Biochemist: The target is a nucleotidyltransferase domain-containing protein, with this sequence: MPDDILSTIKNTILDAASKKNVSIEKIILFGSRARGDYTHKSDWDVVIITTTPLKKPLFWDLYIEIKRELTKNKIPADIIIIPKSIFEKKKRVVGNVAYYANKEGKIIWRKSSKRSKDGLKKQKMTY

The starting minibinder is: NEELEKLKRYYRREVGMFIEYVKDAGKDISAGASEETSEAYINNIIEFTKFLEEAIELIKEAQ

Backbone model:
């Protein structure tokens, strides 16, 4: 059940980004569900890290698409979209969402896992 | 019930996001956004409205 919801969130984000030619660096679950202190009623908190900054019209276009699809699937998740440059700048700033995503978040998807080492590996994601 | 009220509060925040979006779009258009960018903002208003209509239907279906 929770894994099905996470997969739906992940796939919704990736599909929307692909449709709009937005490059995603990684998707991070954070908050109570990442810490493990959640209940079945707890919110889903997700940070989407884009490779580059998005101009405002494209940012909102992506945000709306993701929210519409999550609403169709009855998953009221909190979505935060920030570029990698802001994530890297703020990830050590206490009080910033990037700090908590970096410190306690679980990466549910990451781009680029080519030649990760000398073995063959599949599906090495967390959660 | 409590779950319905939580759902209403969640989507009420999205109404707040819509208002902030409209303010941002108006500011950028007033600051000289291109016709292409201005049209993109208008199209996003249309899509945001569709999102809110879908949310209303979800709330109506919840009891």
């Amino acid at each position: 059940m929770p894994d099905d919801i996470l997969s739906t969130i992940k796939n919704t984000i990736l599909d929307a980004a692909s449709k709009k030619n937005v490059s995603i660096e990684k998707i991070i679950l954070f908050g109570s569900r990442a810490r493990g202190d959640y209940t079945h009623k707890s919110d889903w908190d997700v940070v989407i890290i884009t490779t580059t900054p998005l101009k405002k019209p494209l940012f909102w276009d992506l945000y709306i698409e993701i929210k519409r699809e999550l609403t169709k699937n009855k998953i009221p998740a909190d979505i935060i979209i920030i570029p990698k440059s802001i994530f890297e700048k703020k990830k050590r700033v206490v009080g910033n969402v990037a700090y908590y995503a970096n410190k306690e978040g679980k990466i549910i998807w990451r781009k680029s896992s080519k030649r990760s080492k000398d073995g063959l590996k599949k599906q090495k994601m967390t959660y | 019930n409590e779950e319905l009220e939580k759902l209403k509060r969640y989507y009420r925040r999205e109404v707040g996001m819509f208002i902030e979006y409209v303010k941002d779009a108006g500011k950028d258009i007033s600051a000289g956004a291109s016709e292409e960018t201005s049209e993109a903002y208008i199209n996003n208003i249309i899509e945001f409205t569709k999102f809110l209509e879908e949310a209303i239907e979800l709330i109506k279906e919840a009891q």

Structural biologist: All the structures and binding effects we discuss are computed predictions, not laboratory measurements.

Biochemist: Should I prioritize p.Lys50Asp when choosing which binders to make?

Structural biologist: No, predicted binding falls. Lys50, on the binder's second helix, rests against target Arg68, and aspartate forms a salt bridge there instead. The charge pairing looks attractive, but it apparently does not make up for losing the longer side chain.

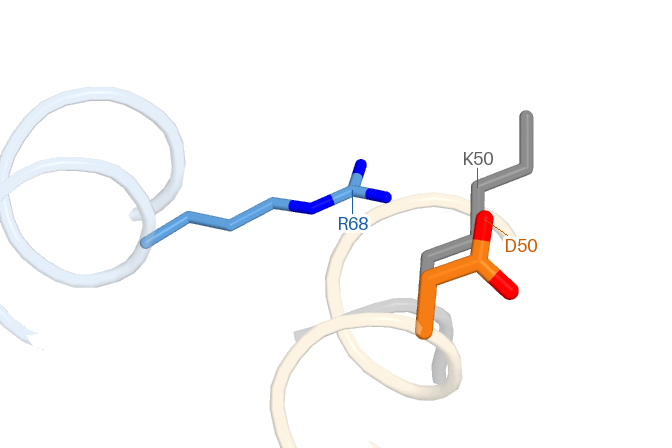
The p.Lys50Asp change beside target Arg68, with the old side chain gray, the new one orange and the target residue blue. These views use one predicted model apiece and draw its polar contacts as dashes; the text follows the consensus of the predictions, so the two can differ.

Biochemist: Should I expect p.Asn44Ala with p.Ile45Leu to leave binding intact, or alter it?

Structural biologist: Expect it to stay about the same, so the start remains the incumbent. Binder Asn44 hydrogen-bonds to the target's Pro57 backbone and touches its Asp61 and Ile64. Alanine keeps none of this, and position 45 has no stable target contact with either side chain. The asparagine's contacts seem dispensable here.

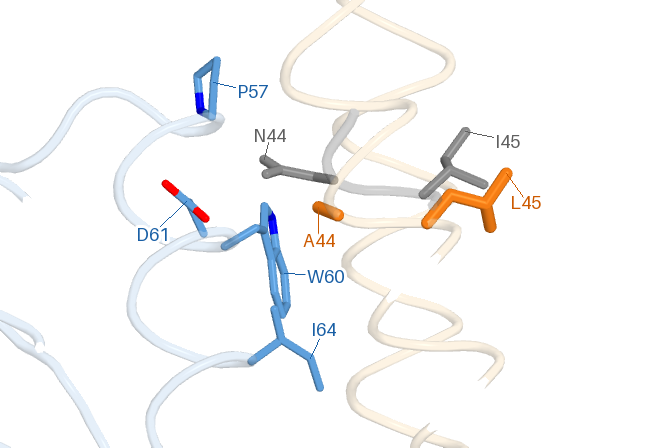
The p.Asn44Ala and p.Ile45Leu changes with target Pro57, Trp60, Asp61 and Ile64.

Biochemist: Does p.Met17Pro with p.Phe51Leu make this a weaker binder?

Structural biologist: Yes, it is predicted to be weaker. Proline still meets target Trp60 and Tyr63, as methionine does, but it lacks a backbone amide hydrogen and may strain the binder's first helix. On the second, Phe51 lies against target Lys67, Arg68 and Thr71, whereas leucine reaches only Lys67. Either change could be responsible.

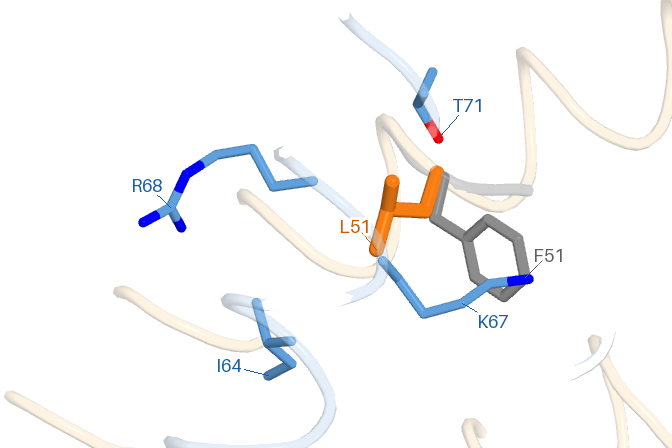
The p.Phe51Leu change with target Ile64, Lys67, Arg68 and Thr71, the old binder overlaid on the new pose.

Biochemist: Tell me whether binding rises after p.Phe51Trp.

Structural biologist: No, it falls in the prediction. Tryptophan keeps phenylalanine's packing against target Lys67, Arg68 and Thr71, and adds hydrogen bonds to the Lys67 backbone and to Thr71. Those contacts do not explain the decline, though the larger ring may fit less comfortably.

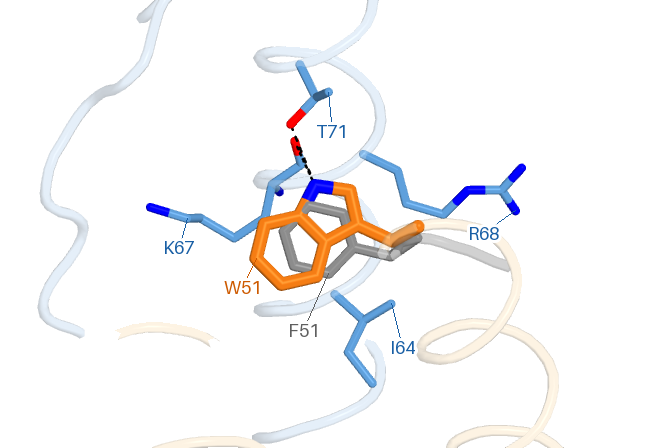
The p.Phe51Trp change with target Ile64, Lys67, Arg68 and Thr71.

Biochemist: What's the binding outcome of p.Thr37Lys?

Structural biologist: A predicted improvement, and this mutant becomes the incumbent. Thr37, on the binder's second helix, only grazes target Pro57, and lysine finds no lasting partner. The binder shifts, however: its Tyr10, Arg13 and Met17 gain packing against target Asp43, Asp78 and Phe59, respectively, while its Tyr41 and Asn44 let go of Pro57. Any benefit seems indirect.

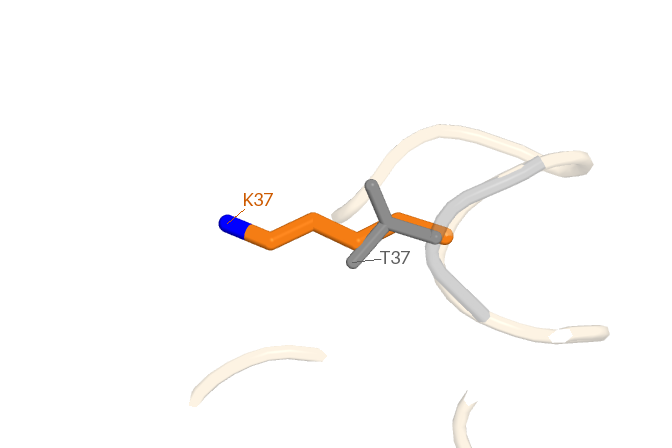
The p.Thr37Lys change, with the old binder overlaid on the new pose and no target residue near enough to draw.

Biochemist: How does the mutant with p.Tyr10Phe and p.Glu47Lys fare compared with the incumbent?

Structural biologist: It is predicted to fare far worse. Tyr10, on the binder's first helix, hydrogen-bonds to target Lys67 and sits against the target's Asp43, Pro76, Ala77 and Asp78. Phenylalanine lacks the hydroxyl and, in a shifted pose, touches only Lys67 and Pro76. Binder Glu47 skims target Ile64 and Arg68, whereas lysine pairs with target Asp61 but approaches the like charge of target Lys20. The lost hydrogen bond and the repulsion could both contribute.

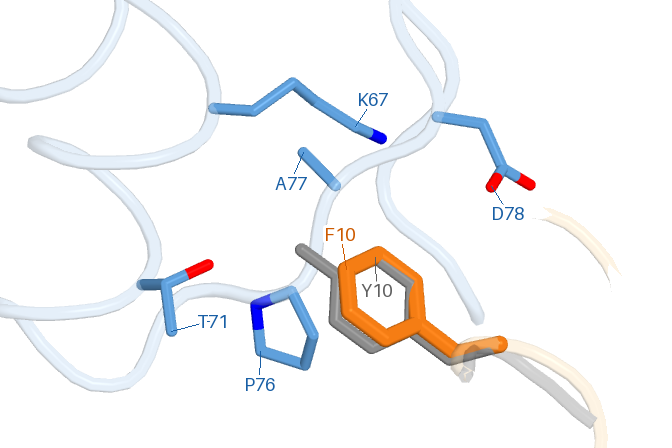
The p.Tyr10Phe change with target Lys67, Thr71, Pro76, Ala77 and Asp78, the old binder overlaid on the new pose.

Biochemist: Should p.Glu3Tyr with p.Phe51Glu be high on my list to make?

Structural biologist: No, computed binding falls sharply. In the incumbent, Glu3 on the first helix touches target Lys41, and Phe51 covers target Ile64, Lys67, Arg68 and Thr71. The mutant cannot be placed reliably, so its contacts are unknown. Replacing a well-packed ring with a charge is plausibly costly, but the two changes cannot be separated.

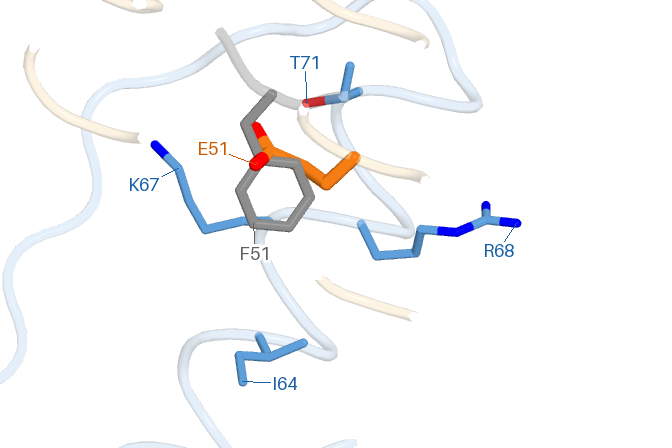
The p.Phe51Glu change with target Ile64, Lys67, Arg68 and Thr71.

Biochemist: Would you expect p.Arg13Lys to preserve binding or alter it?

Structural biologist: I would expect it to be much worse. Arg13, on the binder's first helix, forms salt bridges with target Asp45 and Asp78 and lies against the latter. Lysine bridges to target Asp43 and Asp78, but the pose moves, and binder Met17 and Glu20 lose their packing on target Phe59 and Trp60. Positive charge alone seems insufficient; arginine's reach and broad guanidinium group may matter.

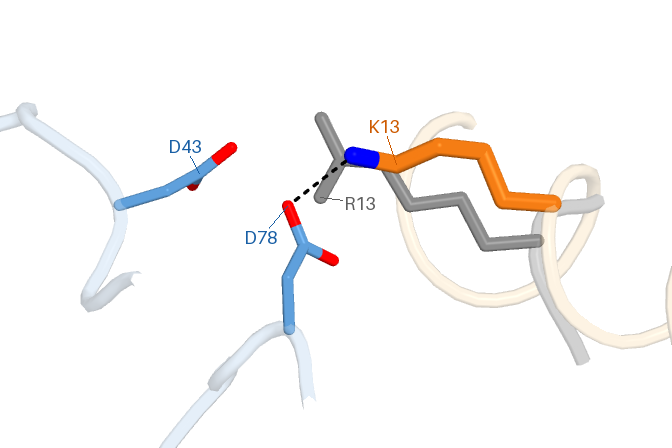
The p.Arg13Lys change with target Asp43 and Asp78, the old binder overlaid on the new pose.

Biochemist: Does p.Arg13Asn weaken the binder?

Structural biologist: Yes, modelled binding is far weaker. The short, neutral asparagine loses the salt bridges to target Asp45 and Asp78 and holds on to nothing in their place. The pose shifts too. Together with the lysine mutant, this suggests that the acidic patch prefers arginine.

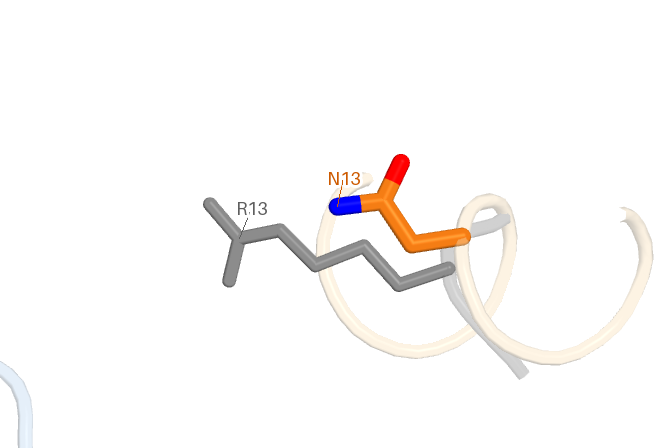
The p.Arg13Asn change, with the old binder overlaid on the new pose and no target residue near enough to draw.

Biochemist: Can you say whether binding rises after p.Asp24Asn?

Structural biologist: No, it is predicted to drop steeply. Asp24, on the binder's first helix, makes a salt bridge with target Lys56 and a hydrogen bond to target Trp60. The mutant has no trustworthy pose to compare. Since asparagine is similar in size but neutral, I infer that the charge matters.

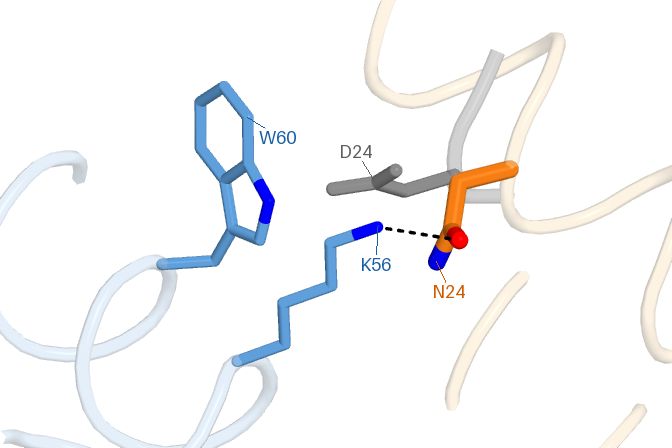
The p.Asp24Asn change with target Lys56 and Trp60.

Biochemist: What does p.Tyr21Arg do to binding?

Structural biologist: It brings a predicted improvement, giving a new incumbent that also carries Lys37. Tyr21, on the binder's first helix, contacts target Trp60 and Ile64, while arginine keeps only Trp60. The binder settles differently, with its Lys6 engaging target Asp43 and the Lys41 backbone, and its Leu7 meeting target Pro76. A cation can sit favorably against an aromatic ring, but the gain could equally come from that repositioning.

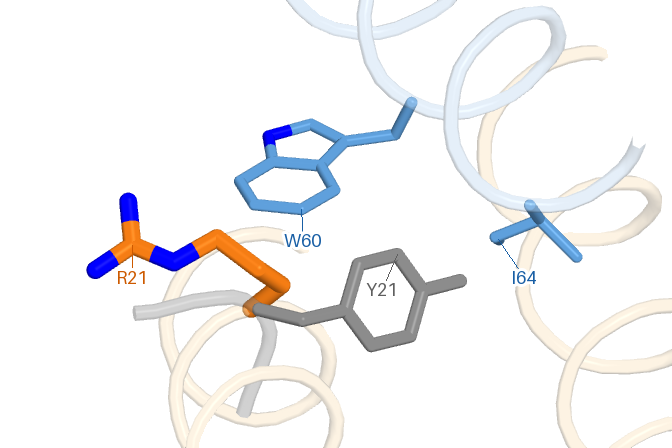
The p.Tyr21Arg change with target Trp60 and Ile64.

Biochemist: Briefly, how does p.Tyr10Arg fare next to the incumbent?

Structural biologist: Far worse, by the prediction. Binder Tyr10 hydrogen-bonds to the target's Lys67 and Ala77 backbone, and nestles against its Pro76 and Ala77. Arginine keeps Pro76 and gains salt bridges with target Asp43 and Asp78, but puts a positive charge beside Lys67. That repulsion and the lost hydrogen bonds may outweigh the new pairings.

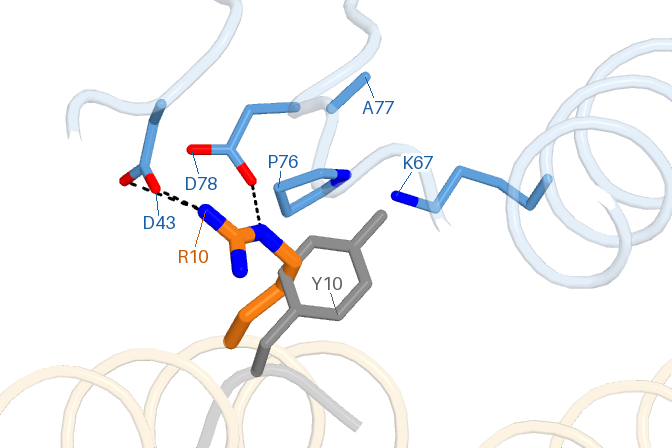
The p.Tyr10Arg change with target Asp43, Lys67, Pro76, Ala77 and Asp78.

Biochemist: Should I give priority to p.Lys37Thr?

Structural biologist: Yes, predicted binding rises, and this mutant becomes the incumbent, keeping Arg21. In this background binder Lys37 leans on target Pro57, which the restored threonine only brushes. Meanwhile, binder Asp28 gains a salt bridge with target Lys56, and binder Tyr41 packs against that same lysine. Since the opposite change helps when Tyr21 is present, the preference at position 37 seems to depend on context.

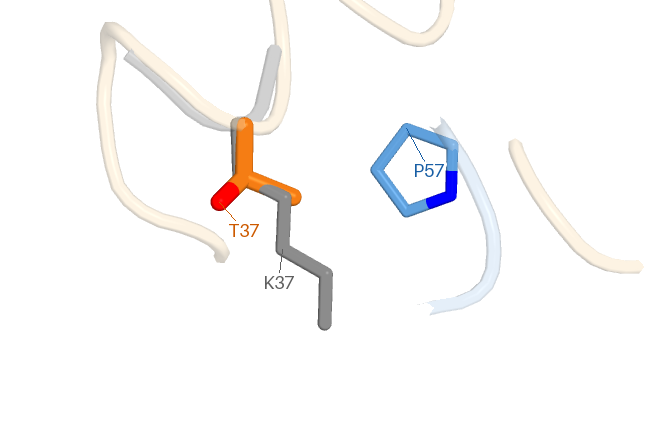
The p.Lys37Thr change with target Pro57.

Biochemist: Should I expect p.Ile45Leu alone to leave binding intact, or shift it?

Structural biologist: Expect it to stay essentially intact, and the incumbent stands. Neither side chain at this second-helix position engages the target steadily, which fits a conservative swap having little effect.

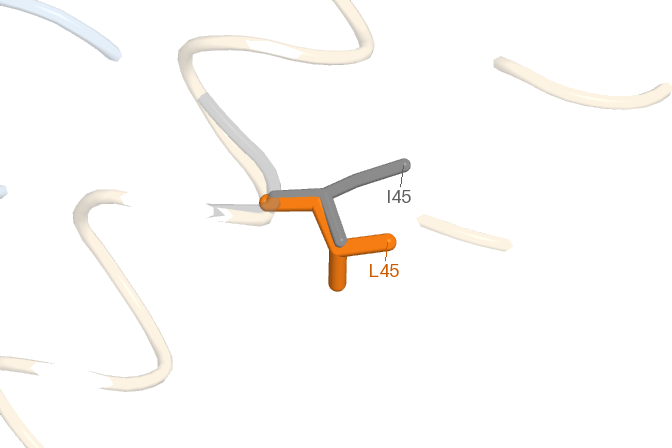
The p.Ile45Leu change, with no target residue near enough to draw.

Biochemist: Does p.Lys8Gln make the binder weaker?

Structural biologist: No, computed binding is about the same, and the change is not kept. Position 8 is on the binder's first helix, but neither lysine nor glutamine has a persistent partner on the target.

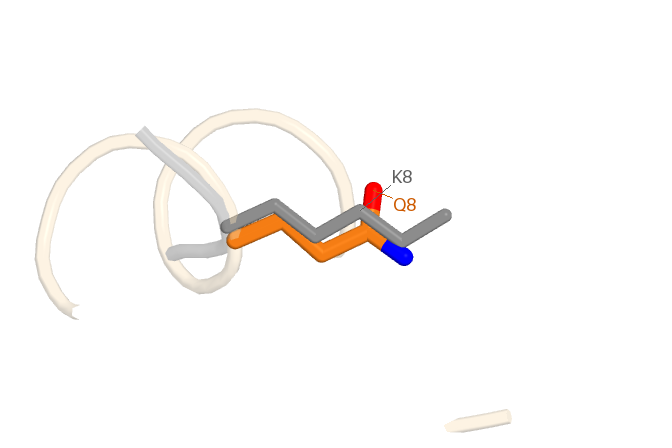
The p.Lys8Gln change, with no target residue near enough to draw.

Biochemist: Tell me whether binding rises after p.Arg21Leu with p.Ala55Ile.

Structural biologist: Yes, it rises in the prediction, and both changes are kept. Leucine, like arginine, lies against target Trp60, and offers the ring a nonpolar surface. On the second helix, isoleucine makes only glancing contact with target Thr71, as alanine does. Binder Tyr10 also trades its contacts with target Ala77 for packing on target Lys67 and a hydrogen bond to Thr71. Neither change can take the credit alone.

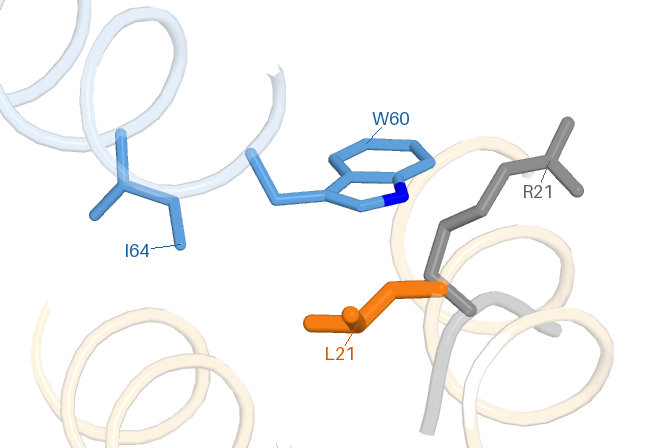
The p.Arg21Leu change with target Trp60 and Ile64.

Biochemist: Which design is best overall?

Structural biologist: That mutant, which differs from the start by p.Tyr21Leu and p.Ala55Ile. It is predicted to bind far better than the start, with a confidently modelled interface. Its sequence is: NEELEKLKRYYRREVGMFIELVKDAGKDISAGASEETSEAYINNIIEFTKFLEEIIELIKEAQ

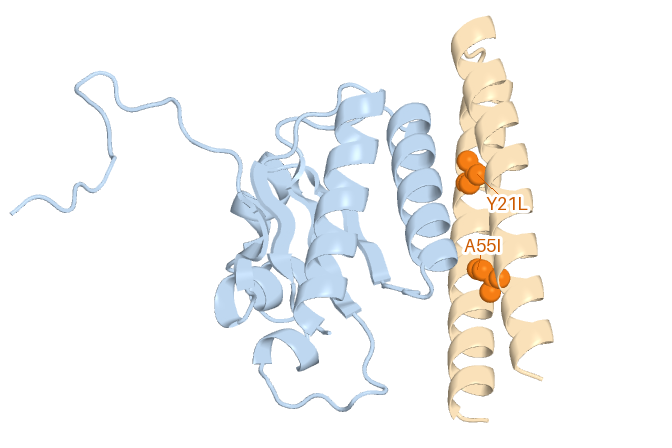
The whole final complex, with the target pale blue, the binder pale orange and the side chains that differ from the start as orange spheres.

Biochemist: So what does this target want from a binder?

Structural biologist: On the binder's first helix, the predictions favor tyrosine at 10 to hydrogen-bond with target Lys67, arginine at 13 for the acidic patch around target Asp78, and aspartate at 24 for target Lys56 and Trp60. Binder Met17 and Leu21 cover that tryptophan, though leucine's advantage appears only alongside Ile55.

On the second helix, they favor phenylalanine at 51 against target Lys67, Arg68 and Thr71, and lysine over aspartate at 50. Binder Phe48 packs against target Trp60, Tyr63 and Ile64, and binder Glu14 and Glu54 pair with target Lys67 and Arg68, respectively, although no mutant tests them. Binder positions 8, 44 and 45 tolerate the changes tried, while 37 depends on its background.

The predictions argue against shortening Arg13, neutralizing Asp24, placing a positive charge at 10 or enlarging Phe51. Proline at 17, phenylalanine at 10, lysine at 47 and leucine or glutamate at 51 are also suspect, though each appears only with another change. A new salt bridge is not, by itself, a reason to expect tighter binding.